Target, a cupin domain-containing protein from Actinomycetota annotated as (S)-ureidoglycine aminohydrolase: MSHPPVVASTWQSLFDRLEDWGLKPGADSGTPMTRGCVLKTWQNVETGLWECTPGGWTVEDRPDEESVIILAGRARVTDADGTVNVISEGSTVVFPRGWYGRWDVEETIVKYYVSIR

Starting nanobody (VHH), numbered sequentially rather than by an antibody scheme: QVQLQESGGGLEQAGDSLRLSCAASGLTFNIELAGWFRQAPGKEREFVAYIDLKKDKIYYTNSVKGRFTISRDNAKNTVYLQMNSLKPEDTAVYYCARGEKPSIFVNRRGKYYWGQGTQVTVSS

In silico complex, binder last:
Amino acid sequence: MSHPPVVASTWQSLFDRLEDWGLKPGADSGTPMTRGCVLKTWQNVETGLWECTPGGWTVEDRPDEESVIILAGRARVTDADGTVNVISEGSTVVFPRGWYGRWDVEETIVKYYVSIR
Amino acid sequence: QVQLQESGGGLEQAGDSLRLSCAASGLTFNIELAGWFRQAPGKEREFVAYIDLKKDKIYYTNSVKGRFTISRDNAKNTVYLQMNSLKPEDTAVYYCARGEKPSIFVNRRGKYYWGQGTQVTVSS
Repeated sequence: MSHPPVVASTWQSLFDRLEDWGLKPGADSGTPMTRGCVLKTWQNVETGLWECTPGGWTVEDRPDEESVIILAGRARVTDADGTVNVISEGSTVVFPRGWYGRWDVEETIVKYYVSIR
Repeated sequence: QVQLQESGGGLEQAGDSLRLSCAASGLTFNIELAGWFRQAPGKEREFVAYIDLKKDKIYYTNSVKGRFTISRDNAKNTVYLQMNSLKPEDTAVYYCARGEKPSIFVNRRGKYYWGQGTQVTVSS
């Protein structure tokens, strides 16, 4: 018994599958509401699509490694030392475990992610 | 099986006070968020106040800071919103919400539960 690959011909085809995942935890500006679609889960690894509307939150001691490509939108990611990275369509980001920082979403973000706990 | 019931909405004058209540039944032990959102006609739903139960930290949207106070009574599974110094801009349907703790993955949340809403109308 084998598990077939999960296939979407375009990432946009997954938009009908996004489920309401609620307010981003820790939101302190705007009302960043999330939607998401899990493509696959292996024990401590998850991959999927995530959408977040404008707003901001603090990240404290990130519990996972996360590899991301931004498919749409724009956000500012601020490191603990105050360094700001603007991310938008095409940006590739790796958030390390233990990271402290902040997100500020300016235009609704869509990301493809792989999260490793 | 989780049910949320808001009460306490009504018509008030600017400057008045109002207290909303949200009683919950069927809650699991995995609730990480309890709070209040509101939606005015033609606008998006916005958070008003919530408690991050994991961190025991309270958040208020800027427009209500110093005027609104969120509190809870765990024995009654009830969350309250005390709304003082009401303004016409506070007119909205107010929804209480509970968010389940996600499993182990940061992006995937557990279920989000909403009440049916209670109307608050503030006349000038």

The site combined the target's Asp20–Thr31 stretch, which runs from a strand into a loop, with a mostly strand-built surface including Val38, Glu46, Trp50, Glu66 and Tyr113. The binder's framework and CDR2 lay against the loop, while CDR3 reached across the strands. All structures and binding effects here were computed, not measured. Each mutant was compared with its parent, the best design up to that point.

## Tyr112→Trp

Binder Tyr112, in CDR3, rested against target Gly22. With Tyr112→Trp, the mutant greatly underperformed the parent in silico. No reliable pose emerged, possibly because the larger indole did not fit so close to the target backbone.

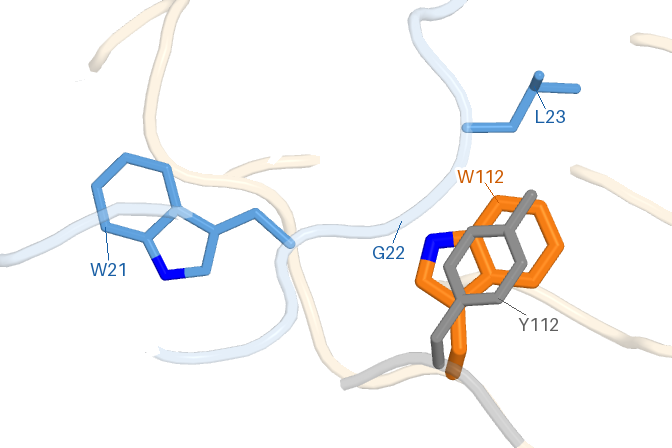
Tyr112→Trp near target Trp21, Gly22 and Leu23, with the old side chain gray, the new one orange and target residues blue. Only one of the repeated predictions is pictured each time, with dashes for its possible hydrogen bonds; a bond that most other predictions lack is treated as absent in the text.

## Tyr59→Thr

Tyr59→Thr replaced a CDR2 ring that lay on target Gly26. The modelled interface deteriorated sharply, and the binder could not be placed with confidence. Glycine leaves the backbone exposed for a flat ring to cover, and threonine was probably too short to do so.

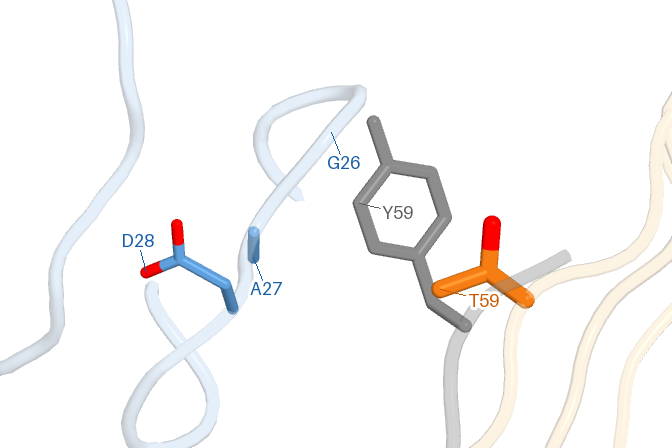
Tyr59→Thr with target Gly26, Ala27 and Asp28.

## Tyr50→Arg

In CDR2, Tyr50 packed against target Leu23 and hydrogen-bonded to the Ala27 backbone. The Tyr50→Arg mutant underperformed by a wide margin in silico. Its pose was uncertain; a flexible, charged side chain likely made a poor substitute for a rigid ring beside leucine.

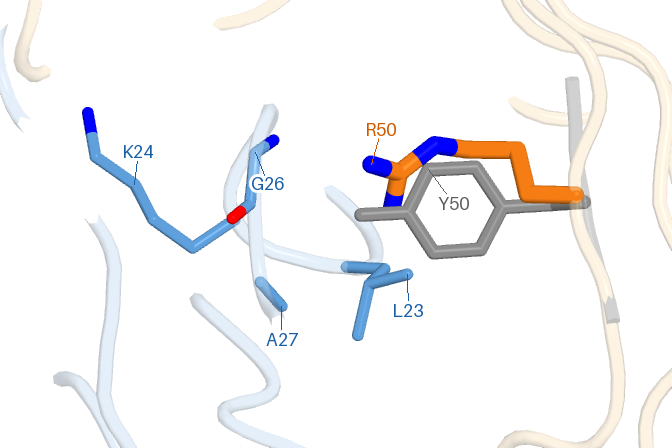
Tyr50→Arg overlaid on the parent's pose, with target Leu23, Lys24, Gly26 and Ala27.

## Tyr112→Leu

Tyr112→Leu replaced the CDR3 tyrosine on target Gly22 with an aliphatic residue. The modelled interface improved, and this mutant became the parent. Leu112 met target Met33, while binder Leu33 reached target Leu23 and binder Lys111 reached target Asp20. Given the tryptophan result, a compact hydrophobic group seemed to fit better than a bulky ring.

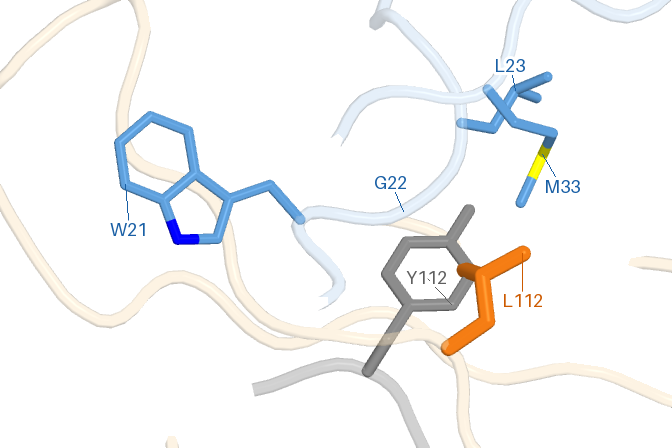
Tyr112→Leu among target Trp21, Gly22, Leu23 and Met33.

## Gly99→Gln and Arg109→Trp

This mutant paired two CDR3 replacements, Gly99→Gln and Arg109→Trp. Gly99 had no stable target contact, and Arg109 lay against target Trp21 and Pro25. The pair outperformed the parent in silico and was carried forward.

Gln99 hydrogen-bonded to the target's Trp21 backbone, and Trp109 kept the arginine's partners. Binder Ile104 gained packing on target Arg117, while binder Lys111 left Asp20. The new hydrogen bond may have helped, but neither replacement could be credited alone.

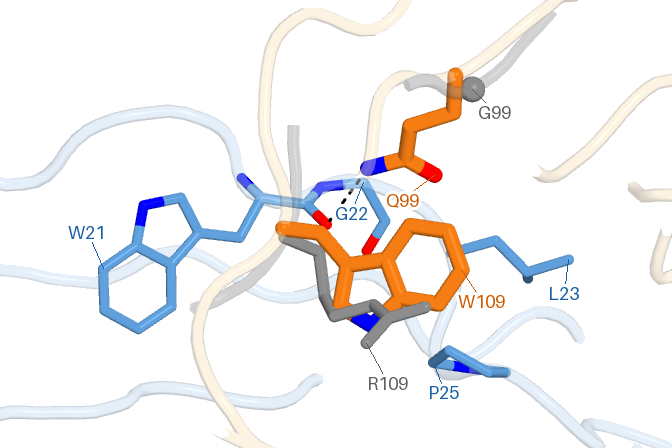
Gly99→Gln and Arg109→Trp with target Trp21, Gly22, Leu23 and Pro25.

## Lys55→Arg

Lys55→Arg altered a CDR2 residue with no lasting target contact. The mutant performed on a par with the parent in silico and was not kept. Arginine also stayed clear of the target, so despite some reshuffling of CDR3 contacts, exchanging one positive side chain for another apparently mattered little.

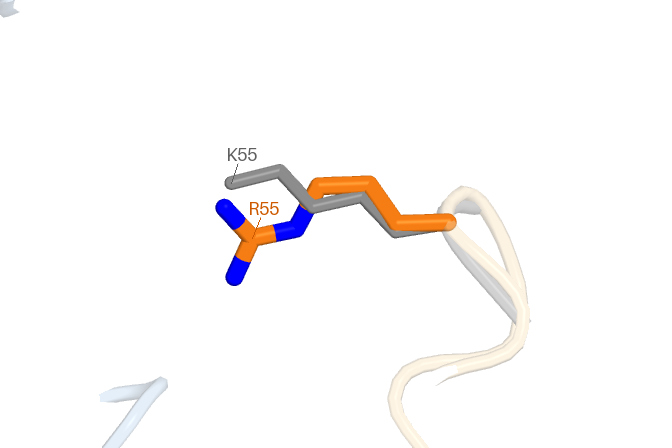
Lys55→Arg, with no target residue near enough to draw.

## Phe105→Pro

Phe105→Pro removed a CDR3 ring nestled among target Thr41, Asn44, Val45, Glu46 and Arg117. The modelled interface deteriorated severely, leaving no dependable pose. Proline could hardly cover the same surface and may also have distorted the loop.

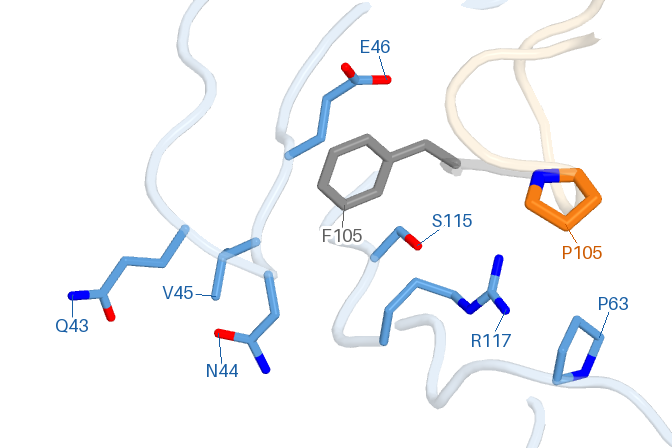
Phe105→Pro overlaid on the parent's pose, near target Gln43 to Glu46, Pro63, Ser115 and Arg117.

## Lys57→Thr

In the parent, CDR2 Lys57 formed a salt bridge with target Glu60. Lys57→Thr underperformed in silico. The short, neutral threonine made no consistent target contact, so the lost charge pair was the likely cause.

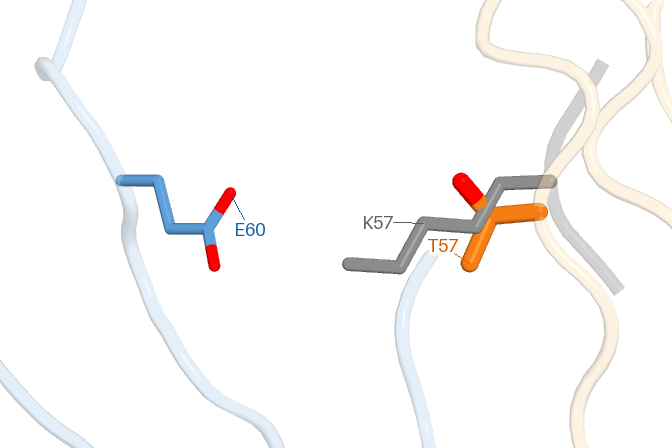
Lys57→Thr and target Glu60.

## Tyr50→Val and Tyr59→His

Tyr50→Val and Tyr59→His were made together in CDR2. Tyr50 had packed on target Leu23 and hydrogen-bonded to the Gly26 and Ala27 backbone, while Tyr59 covered Gly26. The modelled interface deteriorated greatly.

Val50 still touched Leu23 and His59 still touched Gly26, but the hydrogen bonds vanished and framework Phe47 lost target Asp28. Valine's lack of a hydroxyl offered a plausible explanation, though histidine may have shared the cost.

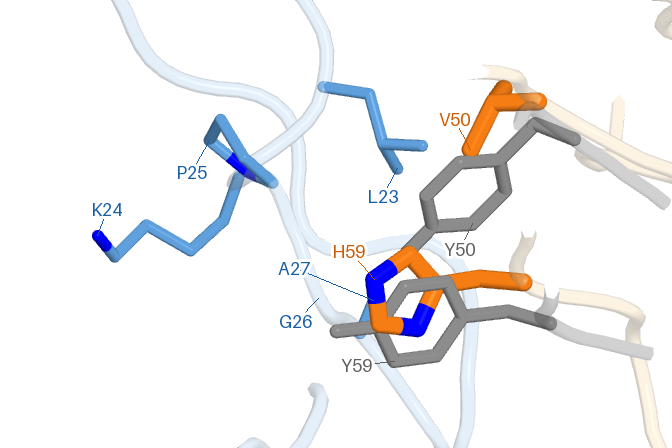
Tyr50→Val and Tyr59→His along target Leu23 to Ala27.

## Asn107→Arg

CDR3 Asn107 sat against target Trp50 and Tyr113 and hydrogen-bonded to target Glu66 and Lys111. With Asn107→Arg, the mutant heavily underperformed in silico.

Arg107 gave up all those partners and only grazed target Trp21. Binder Phe47 and Tyr50 also lost some loop contacts, although Leu112 picked up target Gly22. A small amide can donate to glutamate and accept from lysine; arginine was probably too long and repelled by that lysine.

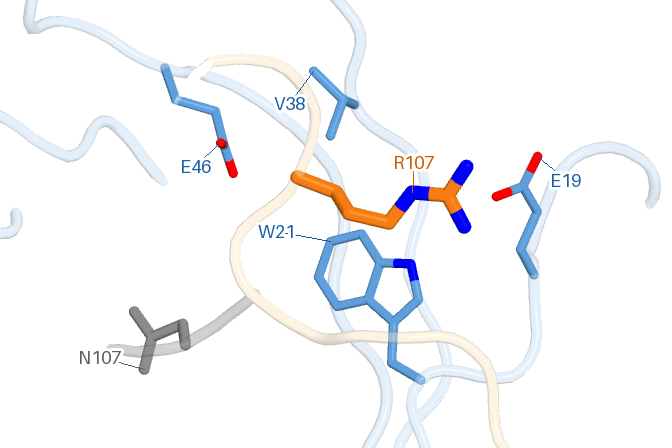
Asn107→Arg with the parent overlaid on the mutant's pose, near target Glu19, Trp21, Val38 and Glu46.

## Asp52→Leu

Asp52→Leu changed a CDR2 residue that made no regular contact with the target. The mutant outperformed the parent in silico and took its place.

Leu52 only brushed target Pro25 and Gly26, while binder Tyr50 gained packing on Gly26 and Trp109 lost target Trp21. Removing a charge beside this nonpolar turn may have helped, but such light contact did not fully explain the gain.

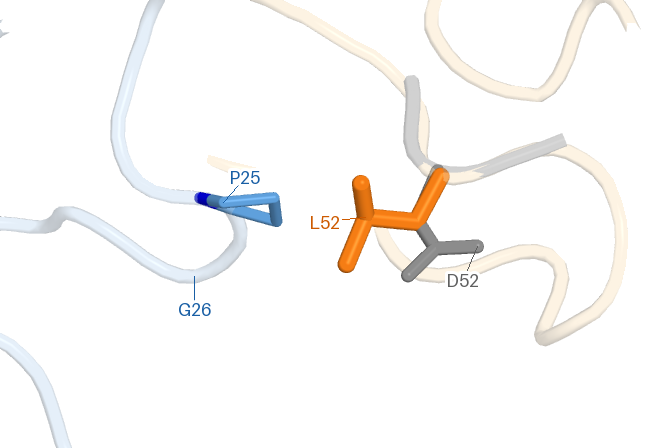
Asp52→Leu beside target Pro25 and Gly26.

## Phe105→Leu

Phe105→Leu put a branched hydrophobic group in place of the CDR3 ring on target Thr41, Asn44, Val45, Glu46 and Arg117. A large deterioration of the modelled interface followed. Of those partners, leucine retained only Glu46. Together with proline, this suggested that the patch needed a broad aromatic face.

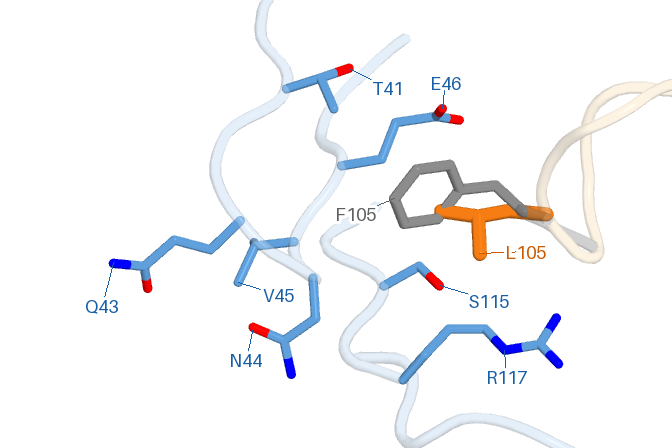
Phe105→Leu among target Thr41, Gln43 to Glu46, Ser115 and Arg117.

## Gly110→Asn

CDR3 Gly110 lay at the fringe of target Asp20 and Trp21. After Gly110→Asn, the modelled interface was about as good as before, and the parent stayed. Asn110 only skimmed those residues and Gly22. Binder Lys111 gained packing and a backbone hydrogen bond with Asp20, and Gln99 bonded to the target's Leu23 backbone, without evident net benefit.

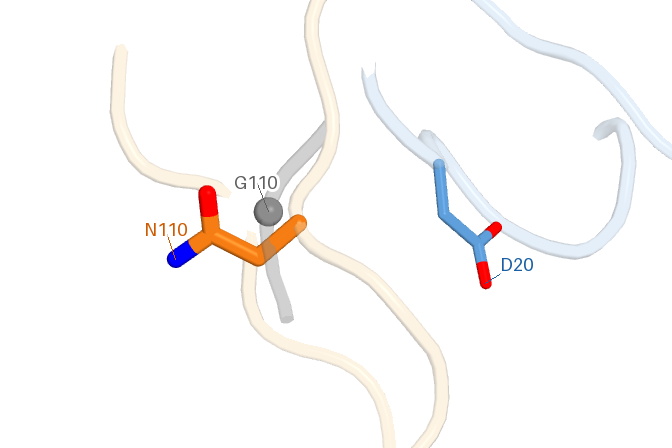
Gly110→Asn next to target Asp20.

## Gln99→Glu

Gln99→Glu placed a negative charge on the CDR3 residue that hydrogen-bonded to the target's Trp21 backbone and packed on Gly22. In silico, the mutant underperformed badly.

Glu99 stayed on Gly22 but bonded to the Leu23 backbone instead, and binder Tyr50 lost its Gly26 packing. Glutamate cannot donate a hydrogen bond to a backbone carbonyl, and partly burying its charge was probably costly.

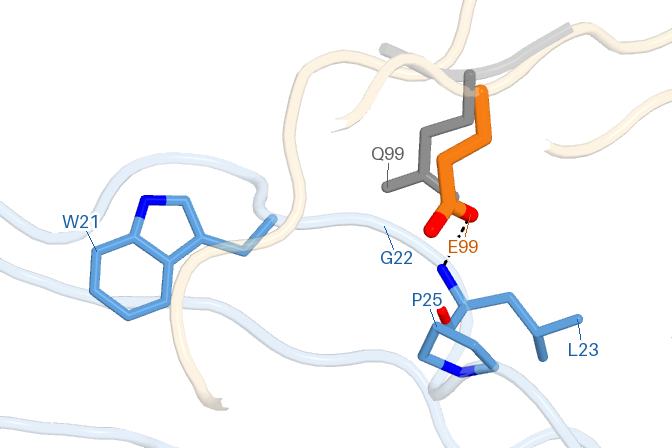
Gln99→Glu with target Trp21, Gly22, Leu23 and Pro25.

## Tyr50→Val and Arg108→Ile

Tyr50→Val was combined here with Arg108→Ile. CDR2 Tyr50 had packed on target Leu23 and Gly26 and bonded to the loop backbone. CDR3 Arg108 had lain on target Trp21, Val38 and Glu46, forming a salt bridge with the last. The modelled interface deteriorated markedly.

Val50 kept only Leu23, and Ile108 preserved the packing without the salt bridge. Framework Phe47 shifted from target Asp28 and Gly30 toward Leu23. Lost polar bonds likely mattered, but since Val50 also appeared in another poor mutant, Arg108's own contribution remained unclear.

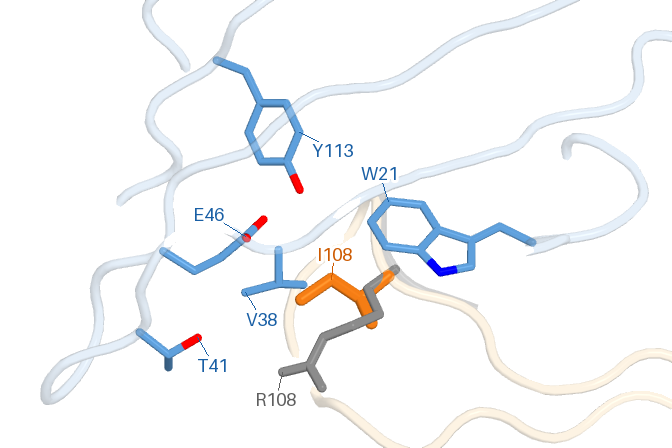
Arg108→Ile among target Trp21, Val38, Thr41, Glu46 and Tyr113.

## Trp109→Ser

Trp109→Ser shrank the CDR3 side chain resting on target Pro25. The mutant roughly matched the parent in silico and was not adopted.

Ser109 made only glancing contact with target Trp21 and Pro25. Binder Glu32 and Leu33 reached target Pro25 and Leu23, respectively, perhaps compensating, and Gln99 moved its backbone bond from Trp21 to Leu23. A large ring seemed dispensable here.

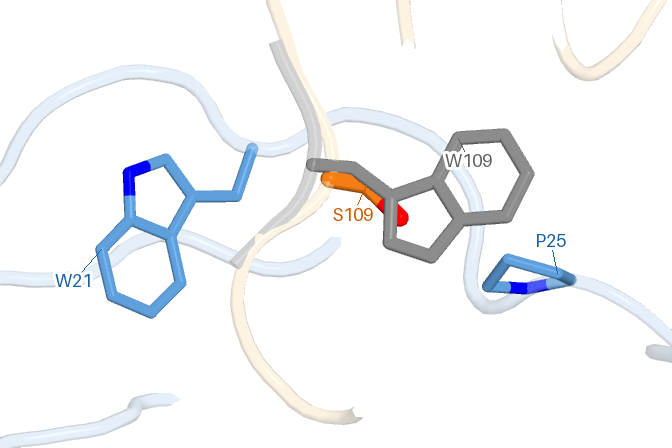
Trp109→Ser near target Trp21 and Pro25.

## The final design and what the predictions favored

The best design carried Asp52→Leu, Gly99→Gln, Arg109→Trp and Tyr112→Leu. It far outperformed the starting nanobody in silico, with a confidently modelled interface.

Final sequence: QVQLQESGGGLEQAGDSLRLSCAASGLTFNIELAGWFRQAPGKEREFVAYILLKKDKIYYTNSVKGRFTISRDNAKNTVYLQMNSLKPEDTAVYYCARQEKPSIFVNRWGKLYWGQGTQVTVSS

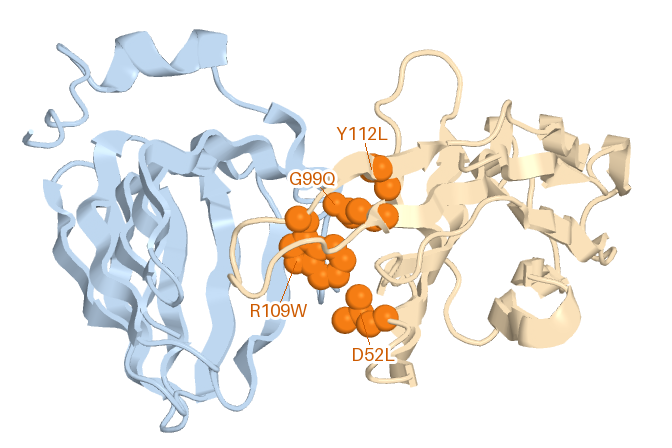
The final complex, with the target pale blue, the binder pale orange and side chains that differ from the start as orange spheres.

On the target's strands, the predictions favored a broad aromatic at binder position 105 over Thr41 and Asn44–Glu46, and a small amide at 107 linking target Glu66 and Lys111. They also favored a positive charge at 57 facing Glu60 and, less certainly, at 108 facing Glu46.

Along the target's Trp21–Ala27 stretch, they favored tyrosines at binder positions 50 and 59 to cover and bond to exposed backbone, a neutral amide at 99, and leucines at 52 and 112. Framework Phe37 and Phe47 also lined the interface but were never varied, while positions 55, 109 and 110 tolerated the alternatives tried.

The predictions argued against extra bulk at 112, arginine at 50 or 107, a negative charge at 99, and shrinking the rings at 50, 59 or 105.